Designing an antibody Fv against a phage gp6-like head-tail connector protein

A lone tryptophan marks this site on the target, a phage gp6-like head-tail connector protein. Around it, helices present tyrosines, a lysine and arginines, beside a loop carrying three valines in a row. Nothing here rests on measurement: every structure and every outcome is computed.

Target sequence: MLINIELIKQHCRIDHDSEDELLKQYESAAKKYIERQLDRNLYSDNVPEDDSKGLIAEPDIKQAMLMTIAHWYEHRESVVVGSITSTEIEEGVWRLIQPYRIMGV

Starting Fv: VH: QITLKESGPTLVKPTQTLTLTCTFSGFSLTTVFIALSWIRQPPGKALEWLAFIDWYDKKYNNPSLKSRLTVTKDTSKNQVVLTMTNMDPVDTATYYCARIDAVLYNFYWGQGTLVTVSS VL: DIQMTQSPSSLSTSVGDRVTITCRASQGIRINLAWYQQKPGKAPKLLIYEATALQSGVASRFSGSGSGTDFTFTISSLQPEDVATYFCQQDSGNTLTFGQGTKLEIK

Predicted complex (target, then binder):
């Protein structure tokens, strides 16, 4: 995991452990979502030598992940296959992560 | 490796109920944002979506067929079952199951099974 | 319900030519659009997802563009093995709809 589950629970204002597996799945999905936006894999500590586009997840990227996780947690009834985010979330995430994109071709 | 395989009868008589099973491996339907869809294609015609079952066990049926369709999953067997009532010759088609990743918007399709509805 | 209008319905052209196929959505779907290739007797094969993203293992001559309601699929230089029917598909909301398909043939 890139983000400690206790930090996720603090951000989402969760005071129990009964949804820990759901939150781990949301963290994994948020990582995949941001990786897709950047076309780069995210790592906590070290970028493997064979991943030339790899990226250490900096605080801005972790904040974008937390925003995404909190949105899914709060809106789980309205999240469906074709609509897992909103325009507001997408724009906020992009503002945080766009500096980490690989510029040019 | 993601795999899906459709199984069931290849010939059904009008008014009978069709039951198809999708057996899959390489993923779980308990994973958030992973869903399974049933889709069919009549010979020489466009694809038609039938139903989803999503990661929260919510079911979505094509409105034109909704009363005829039932989708259930058995996560212990890695299976999803489609039941379609009151089959008619117009329901002759190749039936597919497909895994959907809602984060990446990609589909992995089974090979399909042809179901013929004929007297 | 979101309808997908695909154009043209069939296309016959020469090896090496640039091929362009379009899909129009009846309402905005952002980038929630995929392009598939289907050969006779086989399941559809995903080529492009999220309007522009090339699926792993798909040749670089295939590309997609567009957002909102208007989408374009391009084959930069047609090859003999590209003879197939091509579909667009949207998955915005809790329903799926497919374009009616474009049958591509070599002249």
């Amino acid at each position: 995991m890139l983000i400690n589950i206790e930090l996720i629970k603090q951000h989402c204002r969760i005071d129990h452990d009964s949804e820990d597996e759901l939150l781990k799945q949301y963290e994994s999905a948020a990582k995949k979502y941001i990786e897709r936006q950047l076309d780069r894999n995210l790592y906590s500590d070290n970028v493997p030598e064979d991943d030339s586009k790899g990226l250490i997840a900096e605080p801005d990227i972790k904040q974008a992940m937390l925003m995404t996780i909190a949105h899914w947690y709060e809106h789980r009834e309205s999240v469906v296959v074709g609509s897992i985010t909103s325009t507001e979330i997408e724009e906020g995430v992009w503002r945080l992560i766009q500096p980490y994109r690989i510029m040019g071709v | 490796q993601i795999t899906l395989k459709e199984s069931g009868p290849t010939l059904v008589k009008p008014t009978q109920t069709l039951t198809l099973t999708c057996t899959f491996s390489g993923f779980s339907l308990t994973t958030v944002f992973i869903a399974l869809s049933w889709i069919r294609q009549p010979p020489g015609k466009a694809l038609e979506w039938l139903a989803f079952i999503d990661w929260y066990d919510k079911k979505y049926n094509n409105p034109s067929l909704k009363s005829r369709l039932t989708v259930t999953k058995d996560t212990s067997k890695n299976q999803v079952v489609l039941t379609m009532t009151n089959m008619d010759p117009v329901d002759t088609a190749t039936y597919y199951c497909a895994r959907i990743d809602a984060v990446l918007y990609n589909f992995y399709w089974g090979q399909g099974t042809l179901v013929t509805v004929s007297s | 319900d979101i309808q997908m209008t695909q154009s043209p319905s069939s296309l016959s052209t020469s090896v090496g030519d640039r091929v362009t196929i379009t899909c129009r959505a009846s309402q905005g779907i952002r980038i929630n659009l995929a392009w598939y290739q289907q050969k006779p007797g086989k399941a559809p094969k995903l080529l492009i997802y999220e309007a522009t993203a090339l699926q792993s293992g798909v040749a670089s001559r295939f590309s997609g563009s567009g957002s909102g309601t208007d989408f374009t699929f391009t084959i930069s230089s047609l090859q003999p093995e590209d003879v197939a029917t091509y579909f667009c598909q949207q998955d915005s909301g809790n329903t799926l709809t497919f374009g009616q398909g474009t049958k591509l043939e070599i002249k």

Binder residues are marked HC for the heavy chain or LC for the light chain, and numbering runs sequentially along each chain rather than by an antibody scheme. Each mutant is compared with the parent, the best design up to that point.

1. Would arginine in place of HC Tyr60 hurt how this binder sticks to the target? Yes, it is predicted to hurt badly. In the parent, this CDR-H2 tyrosine only grazes target Val80, yet the mutant cannot be placed reliably on the target. So light a contact does not explain so large a loss. The starting design remains the parent.

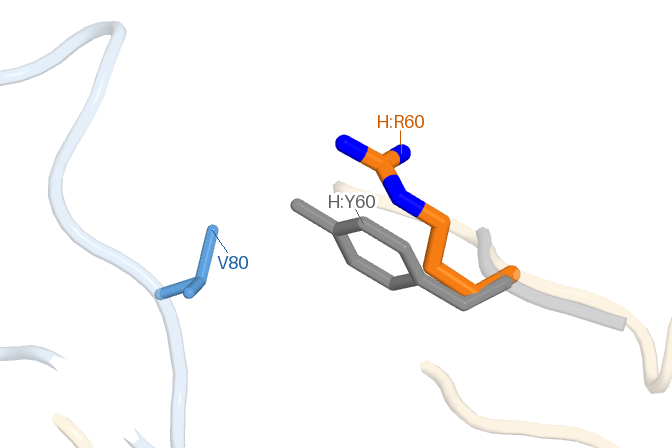
Arginine (orange) in place of HC Tyr60 (gray), laid onto the parent's pose, with target Val80 (blue). These views use one predicted model apiece and draw its polar contacts as dashes; the text follows the consensus of the predictions, so the two can differ.

2. How would methionine in place of HC Phe33, with histidine in place of LC Asp91, change the interaction? It is predicted to weaken it greatly. The CDR-H1 phenylalanine nestles among target Tyr26, Ala29, Trp72, Val79 and Ile84, while the CDR-L3 aspartate shares a backbone hydrogen bond with target Gly82. The mutant has no trustworthy pose. A flexible methionine may fill that hydrophobic patch less well than a ring, though either swap could be responsible.

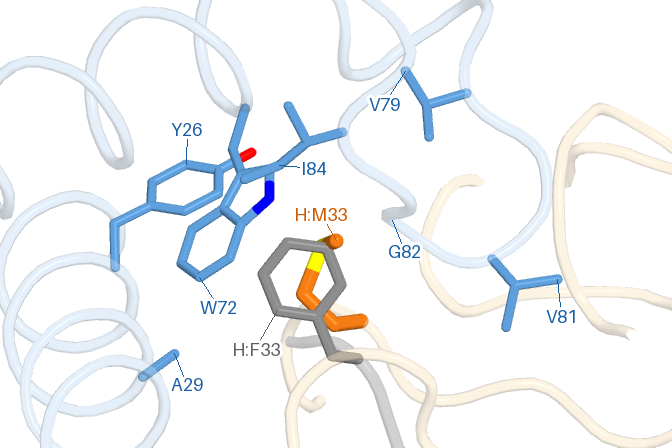
Methionine in place of HC Phe33, with target Tyr26, Ala29, Trp72, Val79 and Ile84.

3. Do serine in place of HC Asp54 and arginine in place of HC Tyr56 compromise binding relative to the parent? Yes, severely, in the prediction. Of these CDR-H2 residues, the aspartate makes no lasting target contact, but the tyrosine hydrogen-bonds to target Tyr26 and rests against target Arg76. No dependable pose emerges. Repulsion between two arginines is one plausible cause, although the swaps are not tested separately.

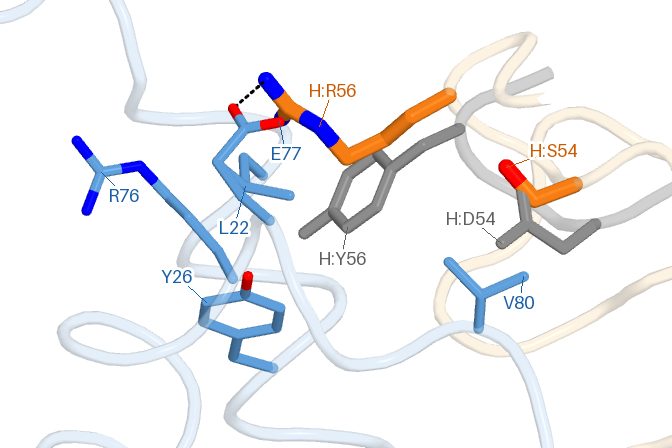
Serine in place of HC Asp54 and arginine in place of HC Tyr56, with target Leu22, Tyr26, Arg76 and Glu77.

4. In the computational model, does glutamate in place of LC Tyr49 tighten or loosen the complex? Neither; modelled binding is about the same. The framework tyrosine lies against target Arg36, and the glutamate forms a salt bridge with that same residue. The charge pairing seems to be worth about as much as the packing it replaces. The swap is not carried forward.

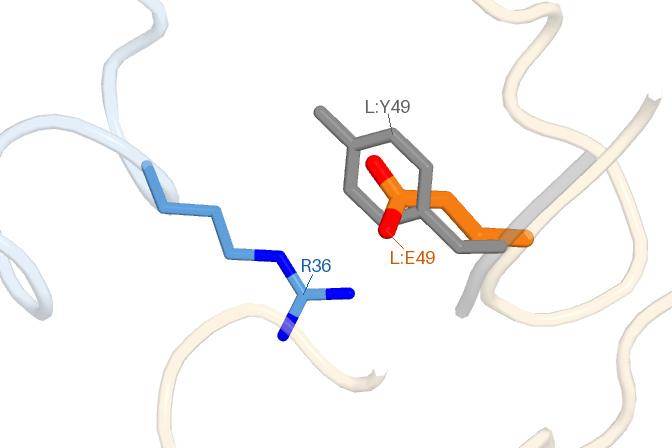
Glutamate in place of LC Tyr49, with target Arg36.

5. With isoleucine in place of HC Val103 and glutamine in place of HC Tyr105, is predicted binding stronger or weaker? Stronger. In CDR-H3, the valine sits against target Lys32, Tyr33 and Ile84. Isoleucine, one carbon larger, keeps those contacts, reaches target Trp72 and adds a hydrogen bond from its backbone to target Arg36. The tyrosine only brushes target Val81 and Gly82, and the glutamine only brushes target Arg36. Fuller hydrophobic packing is a likely explanation, but neither swap can take the credit alone. Both pass into the new parent.

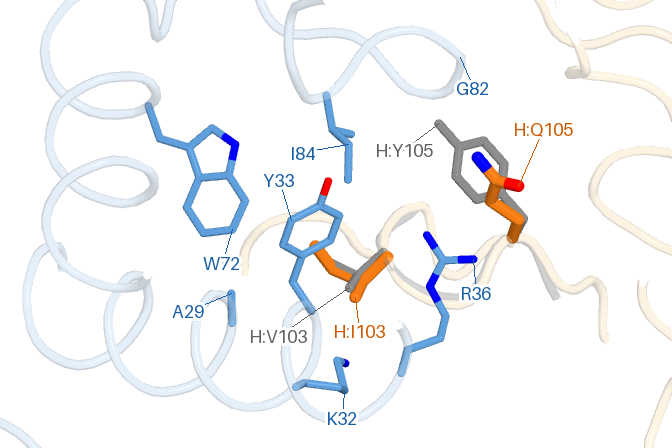
Isoleucine in place of HC Val103 and glutamine in place of HC Tyr105, with target Lys32, Tyr33, Arg36, Trp72 and Ile84.

6. In which direction do arginine in place of HC Phe33 and aspartate in place of HC Trp55 push predicted binding? Steeply downward. The phenylalanine occupies the patch around target Trp72, and the CDR-H2 tryptophan covers target Val79, Val80 and Val81. The mutant finds no convincing pose. Charged groups are costly to bury against nonpolar surfaces, which probably makes them poor substitutes for these rings.

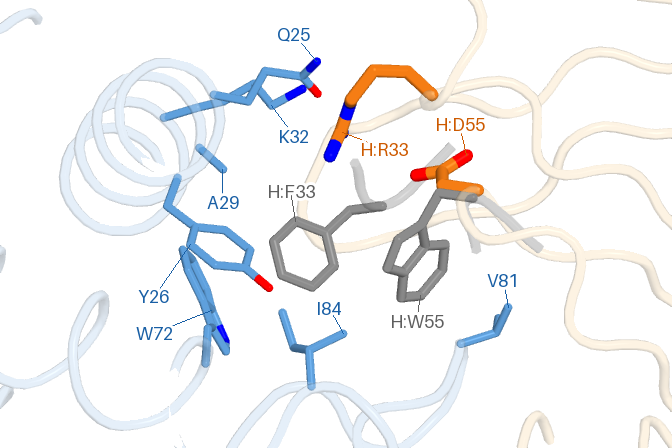
Arginine in place of HC Phe33 and aspartate in place of HC Trp55, laid onto the parent's pose, with target Tyr26, Trp72, Val81 and Ile84.

7. Would glutamate in place of HC Ile103 hurt the binder's hold on the target? Yes, a large loss is predicted. The glutamate keeps the backbone hydrogen bond to target Arg36 and lies against target Ala29 and Ile84, but gives up isoleucine's packing with target Lys32, Tyr33 and Trp72. The pose shifts: HC Phe33 leaves target Val79, and target Lys32 loses both its salt bridge with HC Asp101 and its contact with HC Leu104. This position appears to need a nonpolar side chain, despite the positive charges nearby.

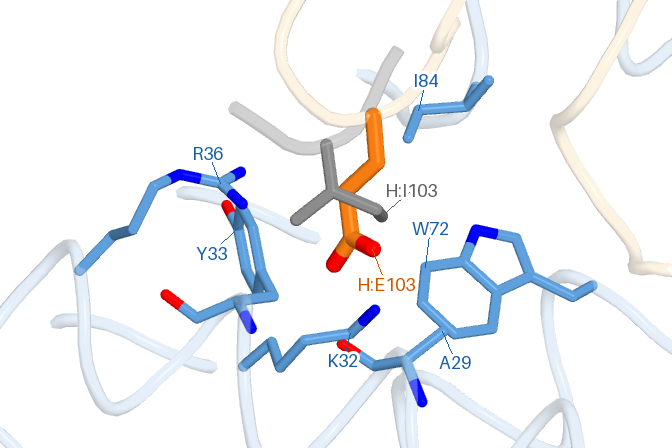
Glutamate in place of HC Ile103, with target Ala29, Lys32, Tyr33, Arg36, Trp72 and Ile84.

8. How would lysine in place of HC Val32 and histidine in place of HC Tyr56 change the interaction? They are expected to weaken it. The CDR-H1 valine contacts target Gln25 and Tyr26, hydrogen-bonding to the former through its backbone. The tyrosine touches target Leu22 and Arg76 and hydrogen-bonds to target Tyr26. The mutant docks differently, its lysine forming a salt bridge with target Glu58 and a hydrogen bond with target Tyr100, while its histidine just skims that glutamate. The new contacts apparently do not repay the loss of the old ones.

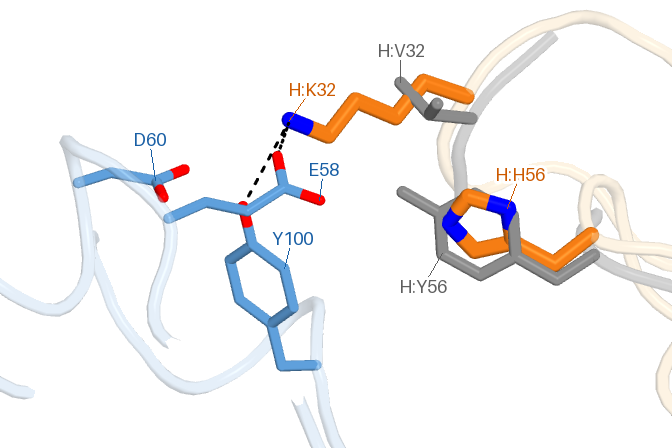
Lysine in place of HC Val32 and histidine in place of HC Tyr56, with the parent laid onto the new pose beside target Glu58, Asp60 and Tyr100.

9. Do methionine in place of HC Trp55 and glutamine in place of LC Glu50 compromise binding relative to the parent? Yes, predicted binding is far poorer. The parent's tryptophan spreads over target Val79, Val80 and Val81, and its CDR-L2 glutamate forms a salt bridge with target Arg36. Methionine offers less surface and glutamine has no charge, so both losses may matter. With no reliable pose, their shares are unknown.

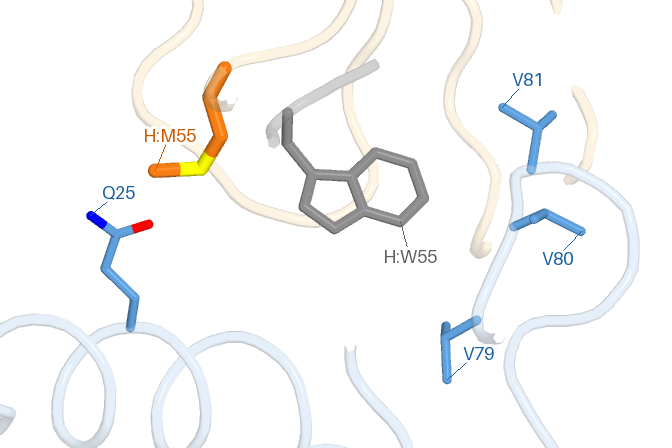
Methionine in place of HC Trp55, laid onto the parent's pose, with target Val79, Val80 and Val81.

10. In the model, do tyrosine in place of HC Gln105 and serine in place of LC Gly93 tighten or loosen the complex? They loosen it. The restored tyrosine leans on target Arg36, which the glutamine hardly reaches. In CDR-L3, however, glycine's backbone hydrogen bond with target Gly82 disappears, and the serine merely grazes target Val81. Glycine may permit a backbone shape that this bond needs, though the pairing of swaps leaves that unproven.

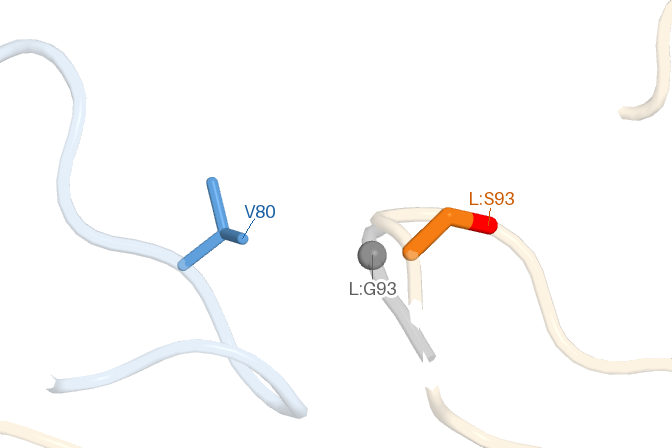
Serine in place of LC Gly93, with target Val80.

11. Which word fits predicted binding with valine in place of HC Thr30 and threonine in place of HC Trp55: stronger or weaker? Weaker, by a wide margin. HC Thr30, in CDR-H1, scarcely meets target Gln25, whereas the tryptophan lies across the target's valine loop. The mutant's pose is uncertain. Losing the broad ring is the likelier cause, since a small threonine could cover little of that surface.

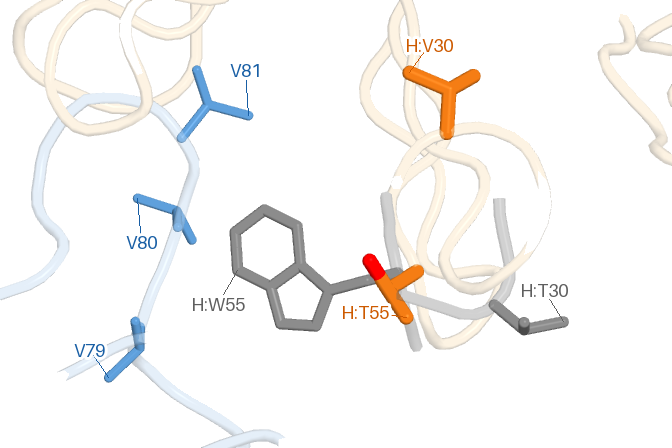
Valine in place of HC Thr30 and threonine in place of HC Trp55, laid onto the parent's pose, with target Val79, Val80 and Val81.

12. In which direction do phenylalanine in place of HC Ile100 and tryptophan in place of LC Tyr49 push computed binding? Far downward. The CDR-H3 isoleucine rests on target Val81, and the framework tyrosine has only a glancing contact with target Arg36 in this parent. Both swaps add bulk and might crowd the binding loops, but there is no credible pose to confirm it.

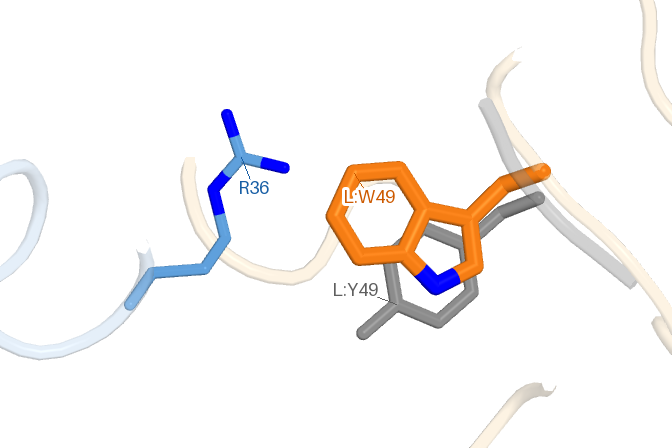
Tryptophan in place of LC Tyr49, laid onto the parent's pose, with target Arg36.

13. Would phenylalanine in place of HC Tyr60 and methionine in place of HC Ala102 hurt binding? Yes, they are predicted to hurt. The phenylalanine loses tyrosine's faint contact with target Val80. In CDR-H3, alanine touches only target Val81, while methionine also reaches target Val80 and Ile84. Meanwhile HC Trp55 loses target Val80 and Val81, and HC Tyr56 gains contact with target Glu77 but loses its hydrogen bond to target Tyr26. The longer side chain may win its contacts at its neighbours' expense.

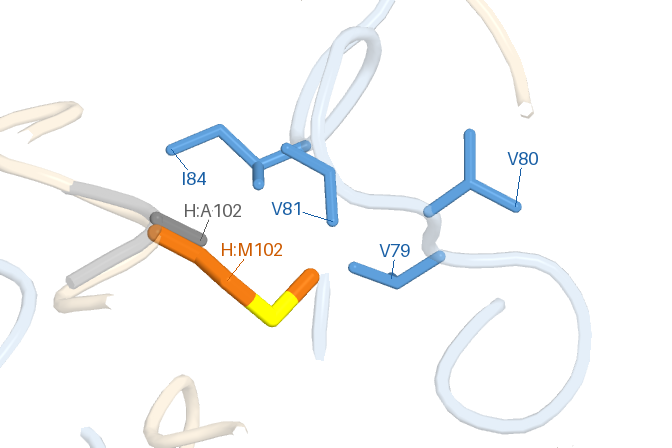
Methionine in place of HC Ala102, with target Val79, Val80, Val81 and Ile84.

14. How would valine in place of HC Phe33 and methionine in place of HC Phe52 change the interaction? They would weaken it sharply, according to the model. The first ring spans the target's helices and loop around Trp72, and the second, in CDR-H2, meets target Val81. The mutant settles into no clear pose. Valine is probably too short to span that patch, though the methionine may contribute to the loss.

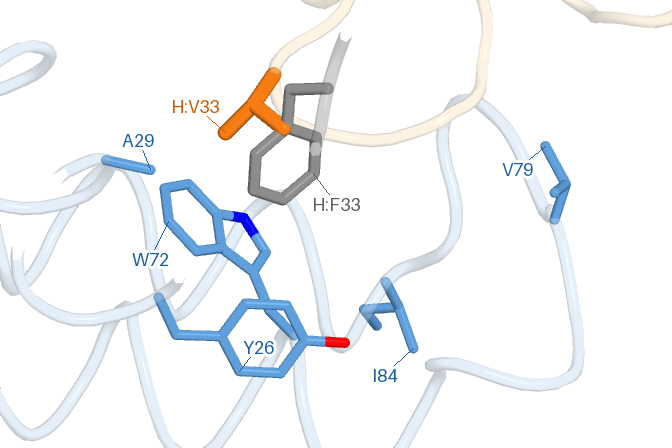
Valine in place of HC Phe33, with target Tyr26, Ala29, Trp72, Val79 and Ile84.

15. With tryptophan in place of HC Phe52 and arginine in place of HC Leu104, is binding expected to be stronger or weaker? Weaker. The tryptophan keeps phenylalanine's contact with target Val81. The CDR-H3 leucine lies along target Lys32 and Arg36, but the arginine hardly engages either, and the salt bridge between HC Asp101 and target Lys32 is lost. A positive side chain is probably unwelcome beside two positive target residues.

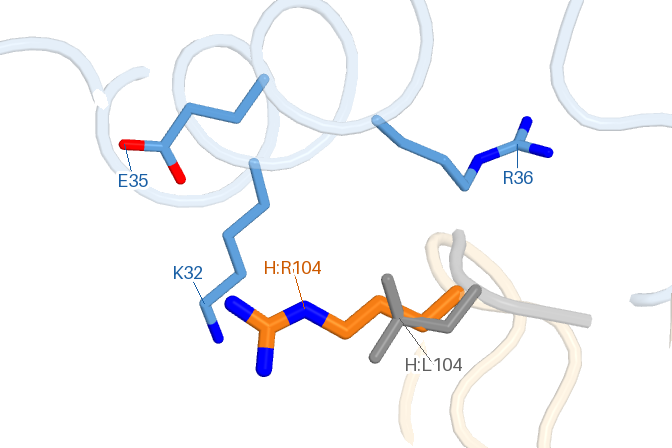
Arginine in place of HC Leu104, with target Lys32, Glu35 and Arg36.

16. Does leucine in place of LC Asp91 compromise binding relative to the parent? No, it is a predicted improvement. In this parent the aspartate only skims target Gly82, whereas leucine fits against both target Val81 and Gly82, although HC Phe52 loses its contact with that valine. A branched nonpolar side chain likely suits this greasy loop better than a carboxylate does. This mutant becomes the parent.

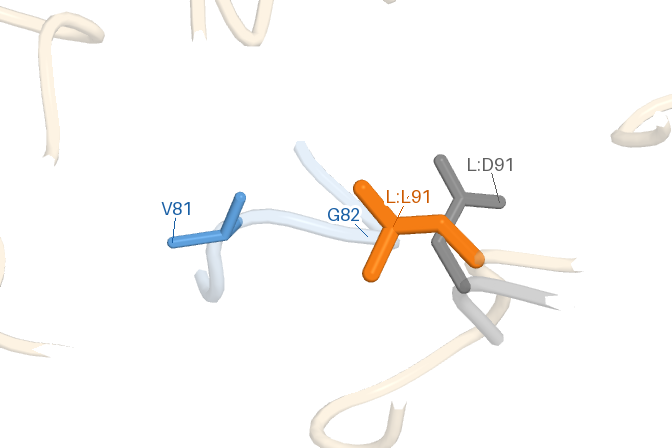
Leucine in place of LC Asp91, with target Val81 and Gly82.

17. In the model, does valine in place of LC Asn94 tighten or loosen the complex? It loosens it. The CDR-L3 asparagine sits against target Val80, which the valine only brushes. HC Phe52 regains target Val81, but LC Leu91 loses target Gly82. Valine branches close to the backbone and may nudge CDR-L3 out of register, so hydrophobicity alone seems insufficient here.

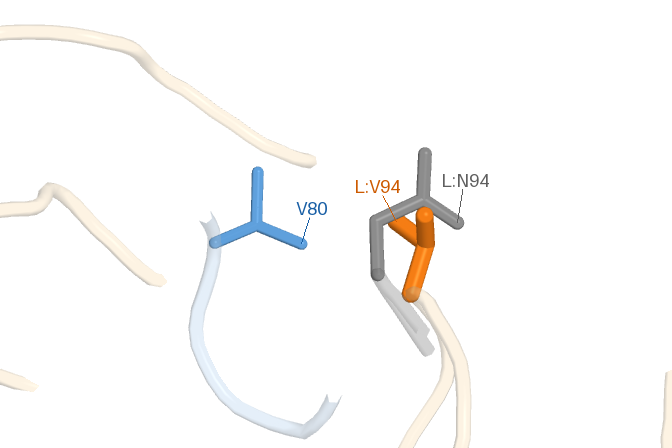
Valine in place of LC Asn94, with target Val80.

18. In which direction do alanine in place of HC Val32 and lysine in place of HC Ala102 push predicted binding? Sharply downward. The valine contacts target Gln25 and Tyr26, and HC Ala102 tucks against target Val81. The mutant cannot be docked with confidence. Trimming one contact while pressing a long, charged side chain against the valine loop could account for the loss.

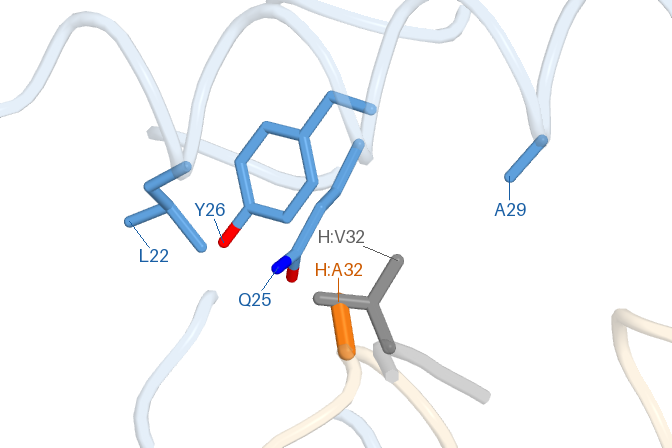
Alanine in place of HC Val32, with target Leu22, Gln25, Tyr26 and Ala29.

The best design overall is mutant 16, carrying isoleucine in place of HC Val103, glutamine in place of HC Tyr105 and leucine in place of LC Asp91. It is predicted to bind far better than the starting Fv, with moderate confidence in the modelled interface.

Its sequence: VH: QITLKESGPTLVKPTQTLTLTCTFSGFSLTTVFIALSWIRQPPGKALEWLAFIDWYDKKYNNPSLKSRLTVTKDTSKNQVVLTMTNMDPVDTATYYCARIDAILQNFYWGQGTLVTVSS VL: DIQMTQSPSSLSTSVGDRVTITCRASQGIRINLAWYQQKPGKAPKLLIYEATALQSGVASRFSGSGSGTDFTFTISSLQPEDVATYFCQQLSGNTLTFGQGTKLEIK

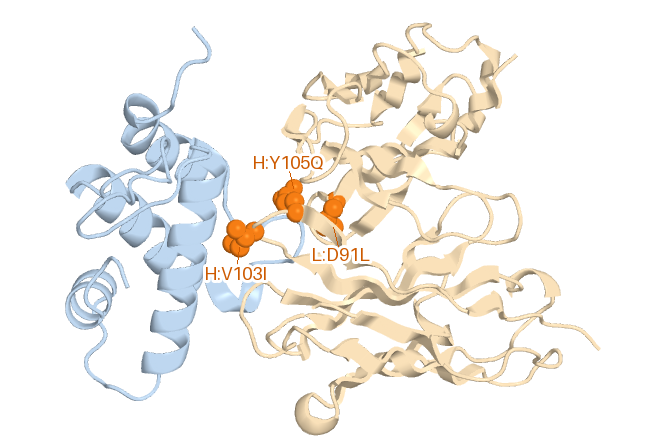
The whole final complex, with the target pale blue, the binder pale orange and the side chains that differ from the start as orange spheres.

What does this target want from a binder? The predictions favor well-fitted nonpolar side chains on two neighbouring surfaces. Around target Trp72, they favor an aromatic ring at HC 33 and a branched aliphatic residue such as isoleucine at HC 103, with HC Val32 and HC Tyr56 holding target Tyr26 nearby. On the target's valine loop, they favor a broad tryptophan at HC 55, isoleucine at HC 100, a small alanine at HC 102 and leucine at LC 91, while LC Gly93 supplies a backbone hydrogen bond and LC Asn94 meets target Val80.

Target Lys32 and Arg36 take acidic partners, HC Asp101 and LC Glu50, with nonpolar HC Leu104 lying along them. The predictions disfavor glutamate at HC 103, arginine at HC 60 and valine at LC 94. Less directly, because those swaps come in pairs, they argue against giving up the central aromatic rings, adding bulk at HC 100 or HC 102, and setting positive charge beside the target's lysine and arginines.